# Editing a nanobody against an AsnC/Lrp ligand-binding domain

The surface covered by this nanobody was a largely helical face, where small and greasy side chains lay among charged ones, with an acidic loop alongside. It belonged to the target, an AsnC/Lrp transcription regulator ligand-binding domain protein from Burkholderiaceae.

Target sequence: MGHGISAIVRIRTTHAQIKQCLSAFDAMPEIVEAHRITGEDCFMVRMVVAEMTQLEMAIDALARFGPVTTSVVLASYPPKTIRGSQP

Starting nanobody: QVQLVESGGGLVQAGDSLRLSCAASGRTDSLHLMGWFRQAPGKERERVASILLKNDLTDYADSVKGRFTISRDNAKRTLYLQMNTLKPEDTAVYYCAAIDSLLNLYWGQGTQVTVSS

The predicted pose of the binder on its target:
Amino acid sequence: MGHGISAIVRIRTTHAQIKQCLSAFDAMPEIVEAHRITGEDCFMVRMVVAEMTQLEMAIDALARFGPVTTSVVLASYPPKTIRGSQP
Amino acid sequence: QVQLVESGGGLVQAGDSLRLSCAASGRTDSLHLMGWFRQAPGKERERVASILLKNDLTDYADSVKGRFTISRDNAKRTLYLQMNTLKPEDTAVYYCAAIDSLLNLYWGQGTQVTVSS
Repeated sequence: MGHGISAIVRIRTTHAQIKQCLSAFDAMPEIVEAHRITGEDCFMVRMVVAEMTQLEMAIDALARFGPVTTSVVLASYPPKTIRGSQP
Repeated sequence: QVQLVESGGGLVQAGDSLRLSCAASGRTDSLHLMGWFRQAPGKERERVASILLKNDLTDYADSVKGRFTISRDNAKRTLYLQMNTLKPEDTAVYYCAAIDSLLNLYWGQGTQVTVSS
């Protein structure tokens, strides 16, 4: 357990940059999940880092793709499993 | 284990250029993100520039955009910061930083840059 800070980062980018953005996600162990989303943003990713300097560097690595909105996670609550859902 | 050693700092006049180097040694093959930070006396350390090593994606603080360029050589062992059109407010200790694939953060010892008017 060396990872104390989690953040939800939403990235608004252009269609032309989506492939490069996915390549950047693949290159970054800080990103533990990534989702293509609807609305004004194109992606939502969850980042996990040990300290705020690492979060700053990771967010800034993605900022070239467009505006980034970051929400630092204050608390997480247990996920639910939907009964009958596929594995 | 990664060691970072900065060099290239010095005293210059406003308008001059200076290039900083950061030599990385040890298990550098696991590094994925590197950058430059700086700290002026009495101020908090601030990010200057960063680079994602796999695809060379770069980003810069607004205060240095257009004047500074981060780069590295093809062997992935040396990080550079080209600093053009230096201003007195660029005076600081400049630190190299790196993050490996296990999310360990490494810092160099720093190199002093002093820009006189």

Every structure and every effect on binding described here was computed, and none was measured. Residues are numbered sequentially along each chain, without an antibody scheme. Each trial edited the nanobody and was compared with the reference, the best design up to that point.

## Trial 1: N55Y/T58V

We began in CDR2, where N55 grazed target S23 and A24, and the T58 backbone hydrogen-bonded to target R64. The pair was predicted to be beneficial and became the reference. Y55 lay against target S23 and A27, V58 kept the backbone bond, and binder L33 reached target A58. Fuller packing may have helped, although neither edit was tested alone.

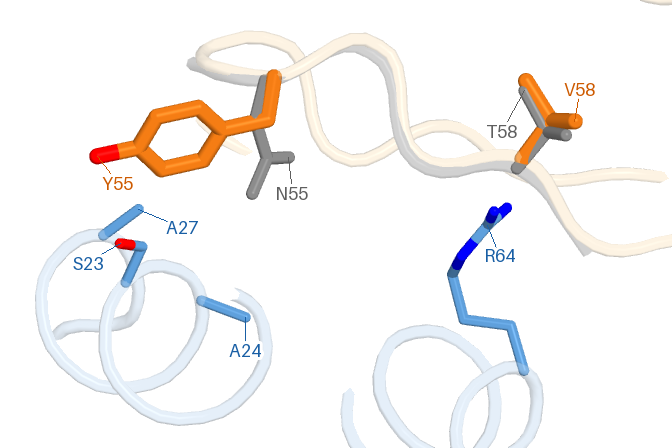
N55Y/T58V near target S23, A24, A27 and R64, with old side chains gray, new ones orange and target residues blue. Here and below, any dashes link polar atoms that lie close in one sampled model; the text follows the consensus of the predictions, so the two can differ.

## Trial 2: L105S

In CDR3, L105 rested on target E51, T53 and Q54. The calculation disfavored serine here. No reliable binding mode emerged, perhaps because this design needed the surface that leucine buried.

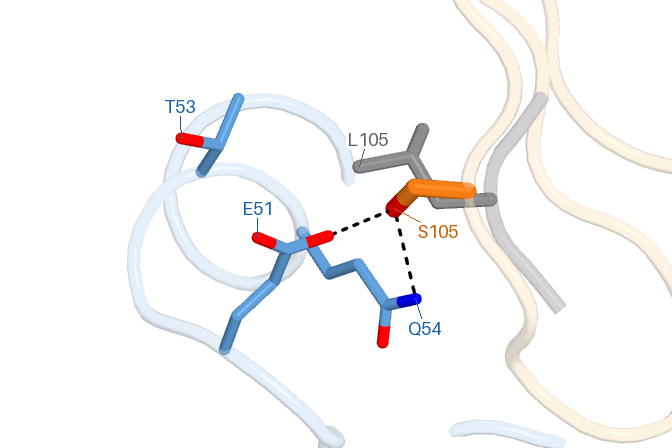
L105S beside target E51, T53 and Q54.

## Trial 3: L52F/I99V

L52 in CDR2 covered target A24, A27 and M28, while I99 in CDR3 met target Q54 and M57. The variant was expected to be a weaker binder. F52 added target A61, but V99 lost target Q54. Binder K54 and Y55 both left target A27, and K54 lost its salt bridge to target D26, so the larger ring may have displaced its neighbors.

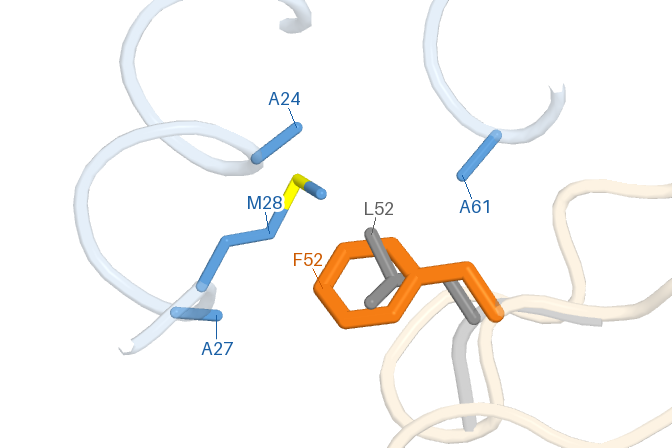
L52F with target A24, A27, M28 and A61.

## Trial 4: I99Y

Here a single edit replaced I99, which sat against target Q54 and M57. Tyrosine was predicted to be strongly deleterious. The complex could not be modelled with confidence, plausibly because the ring was too large for the space isoleucine filled.

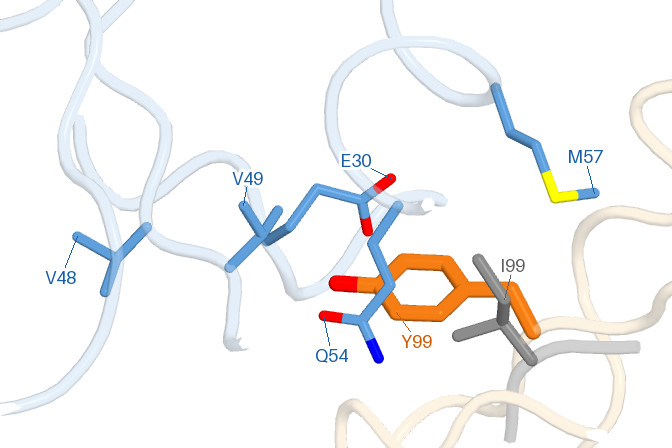
I99Y among target E30, V48, V49, Q54 and M57.

## Trial 5: D59S

D59 in CDR2 pressed against target D60, bringing two negative charges together. The calculation favored serine, which was carried forward. S59 hydrogen-bonded to the backbone of target D60, probably replacing repulsion with a useful polar contact. Nearby, binder L57 traded target F65 for Q20, while binder L33 left target A58.

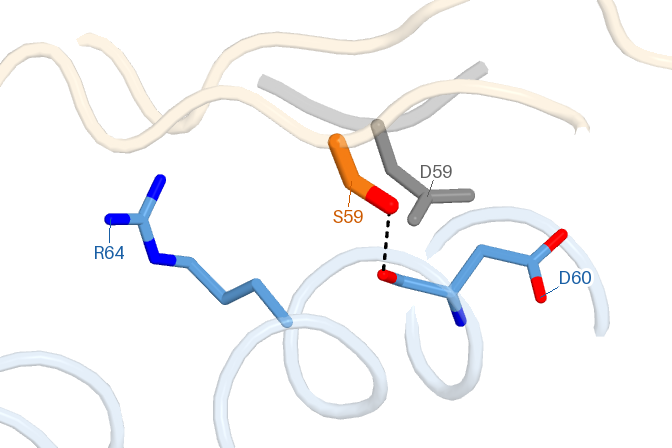
D59S next to target D60 and R64.

## Trial 6: L52K/L57I

Both leucines were in CDR2, L52 on target A24, A27 and M28, and L57 on target Q20, A24 and R64. A much weaker binder was expected from this pair, and its placement was uncertain. Putting lysine's charge on a nonpolar patch was a likely cost, though the branched isoleucine could also have fitted poorly.

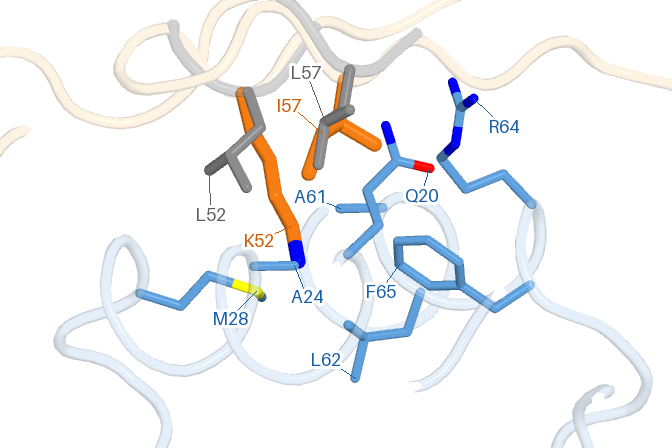
L52K/L57I overlaid on the reference pose, near target Q20, A24, M28, R64 and F65.

## Trial 7: H32S/L103P

H32 in CDR1 touched target P29 and hydrogen-bonded to target E30. L103 in CDR3 also touched that glutamate, and its backbone bonded to target Q54. The calculation strongly disfavored the pair, yielding no dependable complex. Serine may have been too short to reach the glutamate, while proline, lacking an amide hydrogen, may have disrupted the backbone bond or the loop's shape.

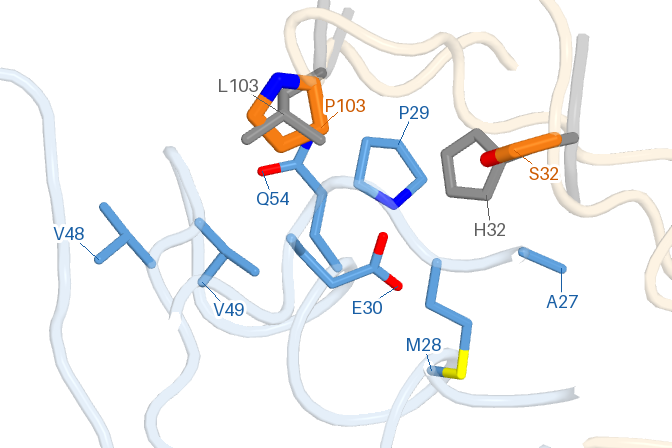
H32S/L103P around target P29, E30 and Q54.

## Trial 8: V58H/L103I

V58 and L103 both made backbone hydrogen bonds, to target R64 and Q54 respectively, and L103 leaned on target E30. These edits were predicted to be neutral, so the reference stayed. Both bonds survived, and I103 added target P29 and V49 without evident benefit. Contacts made through the backbone may explain this tolerance.

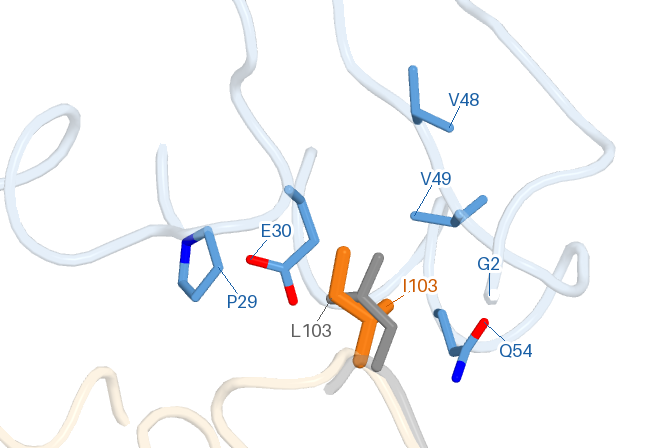
L103I near target P29, E30, V49 and Q54.

## Trial 9: L33P/K54Y

L33 in CDR1 contacted target M57, while K54 in CDR2 paired with target D26 and lay on A27. The combination was predicted to be highly deleterious, with no trustworthy docking. Proline could have distorted CDR1, and tyrosine could not supply the positive charge.

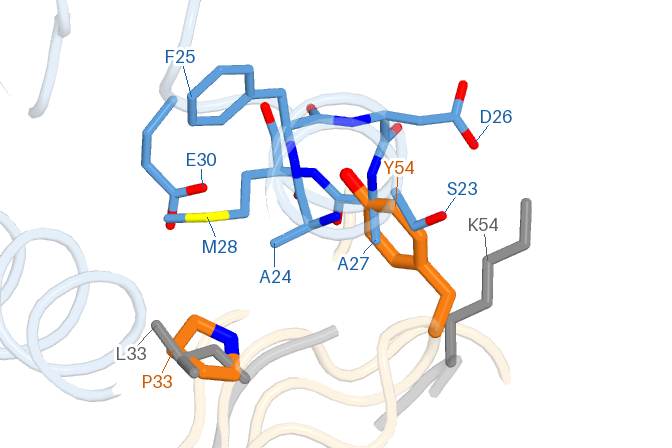
L33P/K54Y overlaid on the reference pose, near target D26, A27, M28 and E30.

## Trial 10: L33A/K54S

Small residues now replaced L33, which touched target M57, and K54, which touched target D26 and A27. This variant was also expected to be a far weaker binder, and its orientation was unresolved. With no proline involved, lost packing or lost charge pairing seemed a simpler explanation for both trials, but the two positions were never separated.

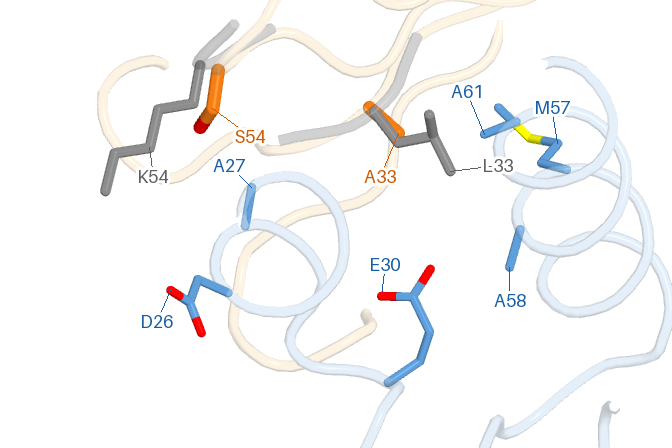
L33A/K54S near target D26, A27 and M57.

## Trial 11: L57K/V58L

L57 lay against target Q20, A24 and R64, and the V58 backbone bonded to that same arginine. The pair was heavily disfavored by the calculation and gave no credible complex. Since position 58 had accepted other side chains, repulsion between the new lysine and target R64 was the likelier, though unproven, cause.

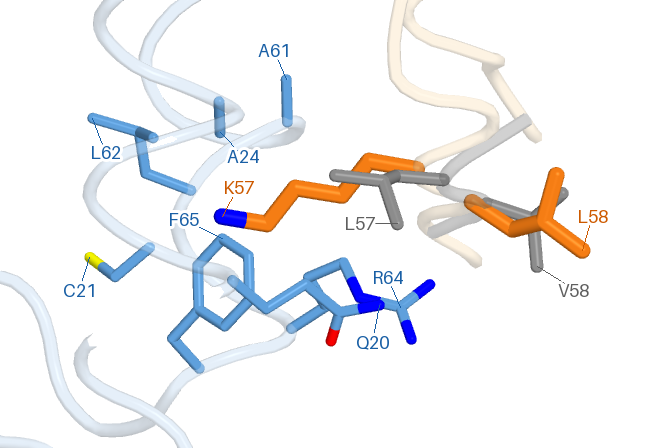
L57K/V58L overlaid on the reference pose, near target Q20, A24, R64 and F65.

## Trial 12: Y55L/L105S

Y55 covered target S23 and A27, and L105 covered target E51, T53 and Q54. Together the edits were predicted to be beneficial, giving a new reference. L55 settled on target S23 and A24, and S105 hydrogen-bonded to target E51 and Q54. Binder L57 moved from target Q20 back to F65, S59 nestled against target D60, and L103 reached target H3.

Notice that L105S alone had been disfavored, before D59S was present. Its value apparently depended on the rest of the binder, perhaps through a small shift that let those hydrogen bonds form.

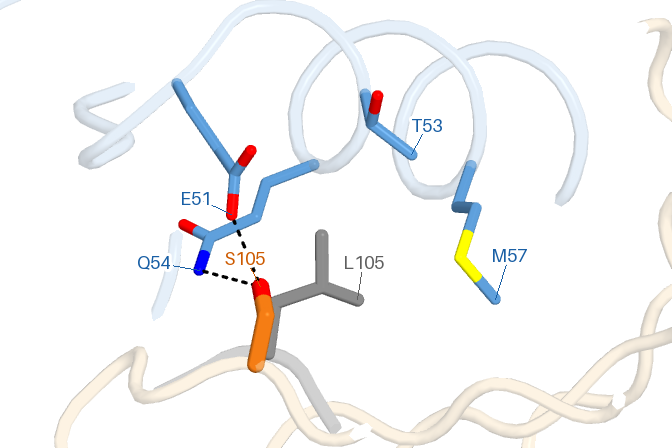
L105S with target E51, T53, Q54 and M57.

## Trial 13: V58E/I99N

By now V58 only brushed target R64, while I99 still met target Q54 and M57. The calculation disfavored the pair. E58 bonded to target R64 through its backbone, and N99 bonded to target E30 but left M57. Binder F37 lost target T53, and S105 kept only a packing contact with target Q54. The new bonds probably did not repay these losses.

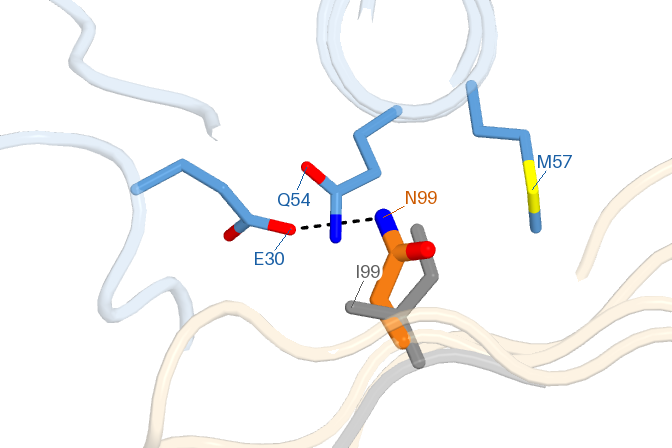
I99N among target E30, Q54 and M57.

## Trial 14: L55D

L55 rested on target S23 and A24. With aspartate there, a weaker binder was expected. D55 hydrogen-bonded to target S23 but gave up the packing, suggesting that this spot suited a nonpolar side chain better than a charge that is costly to remove from water.

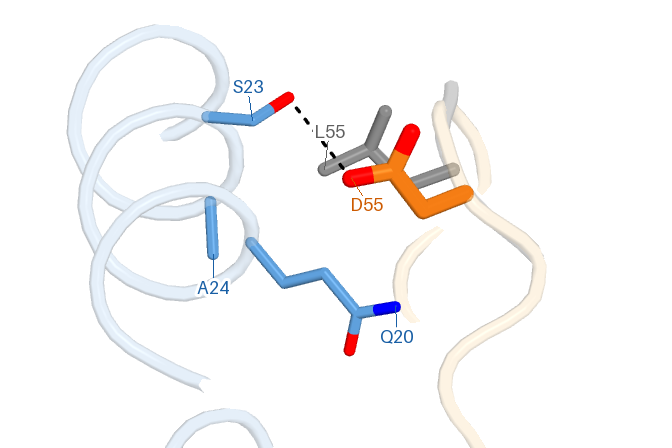
L55D beside target Q20, S23 and A24.

## Trial 15: L57H/S101N

L57 contacted target R64 and F65, and S101 in CDR3 skimmed target P29. The pair was favored by the calculation and became the reference. H57 kept both partners, N101 made fuller contact with target P29, and binder L103 left target H3. Either the flat histidine ring or the longer asparagine could have improved the fit.

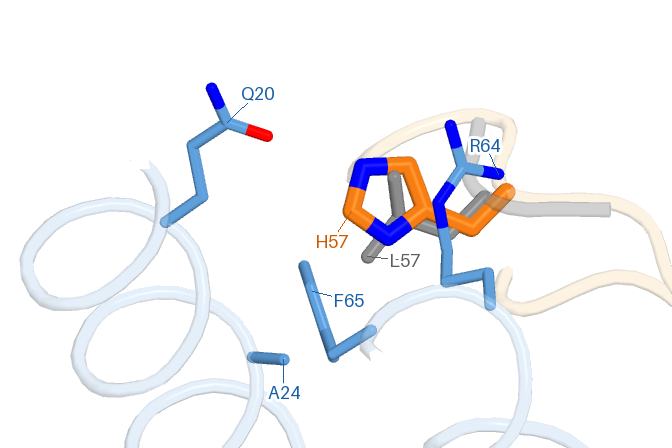
L57H near target Q20, A24, R64 and F65.

## Trial 16: I99D/N104K

In CDR3, I99 lay on target Q54 and M57, and N104 made only glancing contact with target Q54. The edits were predicted to be severely deleterious, leaving no convincing binding mode. An aspartate beside target M57 and near the acidic E30 was a plausible cause, though the lysine's share was unknown.

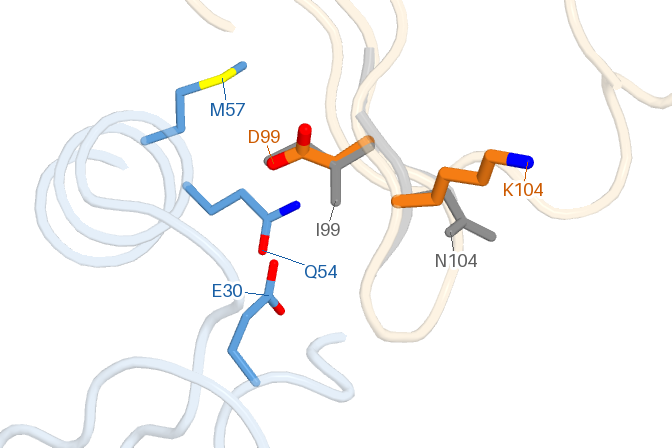
I99D/N104K overlaid on the reference pose, near target E30, Q54 and M57.

## What this target wants from a binder

The best design came from trial 15 and carried N55L/L57H/T58V/D59S/S101N/L105S. It was expected to be a far stronger binder than the start, with a confidently modelled interface.

Final nanobody: QVQLVESGGGLVQAGDSLRLSCAASGRTDSLHLMGWFRQAPGKERERVASILLKLDHVSYADSVKGRFTISRDNAKRTLYLQMNTLKPEDTAVYYCAAIDNLLNSYWGQGTQVTVSS

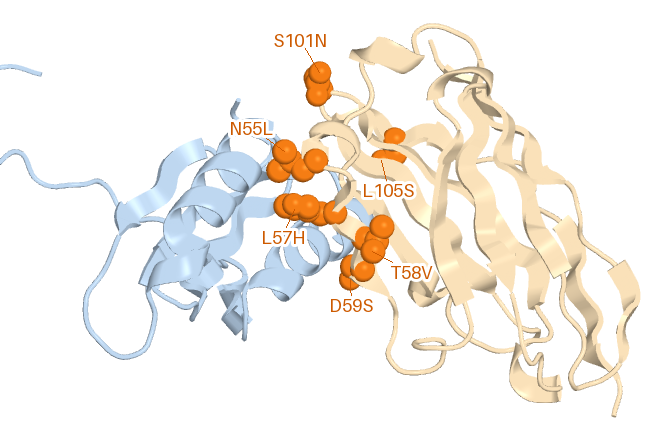
The final complex, with the target pale blue, the binder pale orange and side chains differing from the start as orange spheres.

The predictions favored nonpolar cover for target M57, supplied by binder L33, F37 and I99. Every variant that replaced I99 was disfavored, although only tyrosine was tested alone. They also favored leucines at binder positions 52 and 55, over the target patch running from S23 to M28.

Around this core, the favored design used H32 to bond with target E30, N101 against target P29, H57 against target R64 and F65, and a small, uncharged S59 beside target D60. The L103 backbone held target Q54, while S105 suited target E51 and Q54 only in the later context. Framework R47 paired with target D60 and W107 touched target T53, but neither was varied. Binder K54 remained on target A27 without its earlier salt bridge, leaving the need for its charge uncertain.

The calculations argued against acids at binder positions 55 and 59 and a bulky ring at 99. From paired edits, they also cautioned against lysine at 52 or 57, aspartate at 99, and proline at 33 or 103. A new hydrogen bond did not by itself make a design more favored, especially when it came at the expense of nonpolar packing.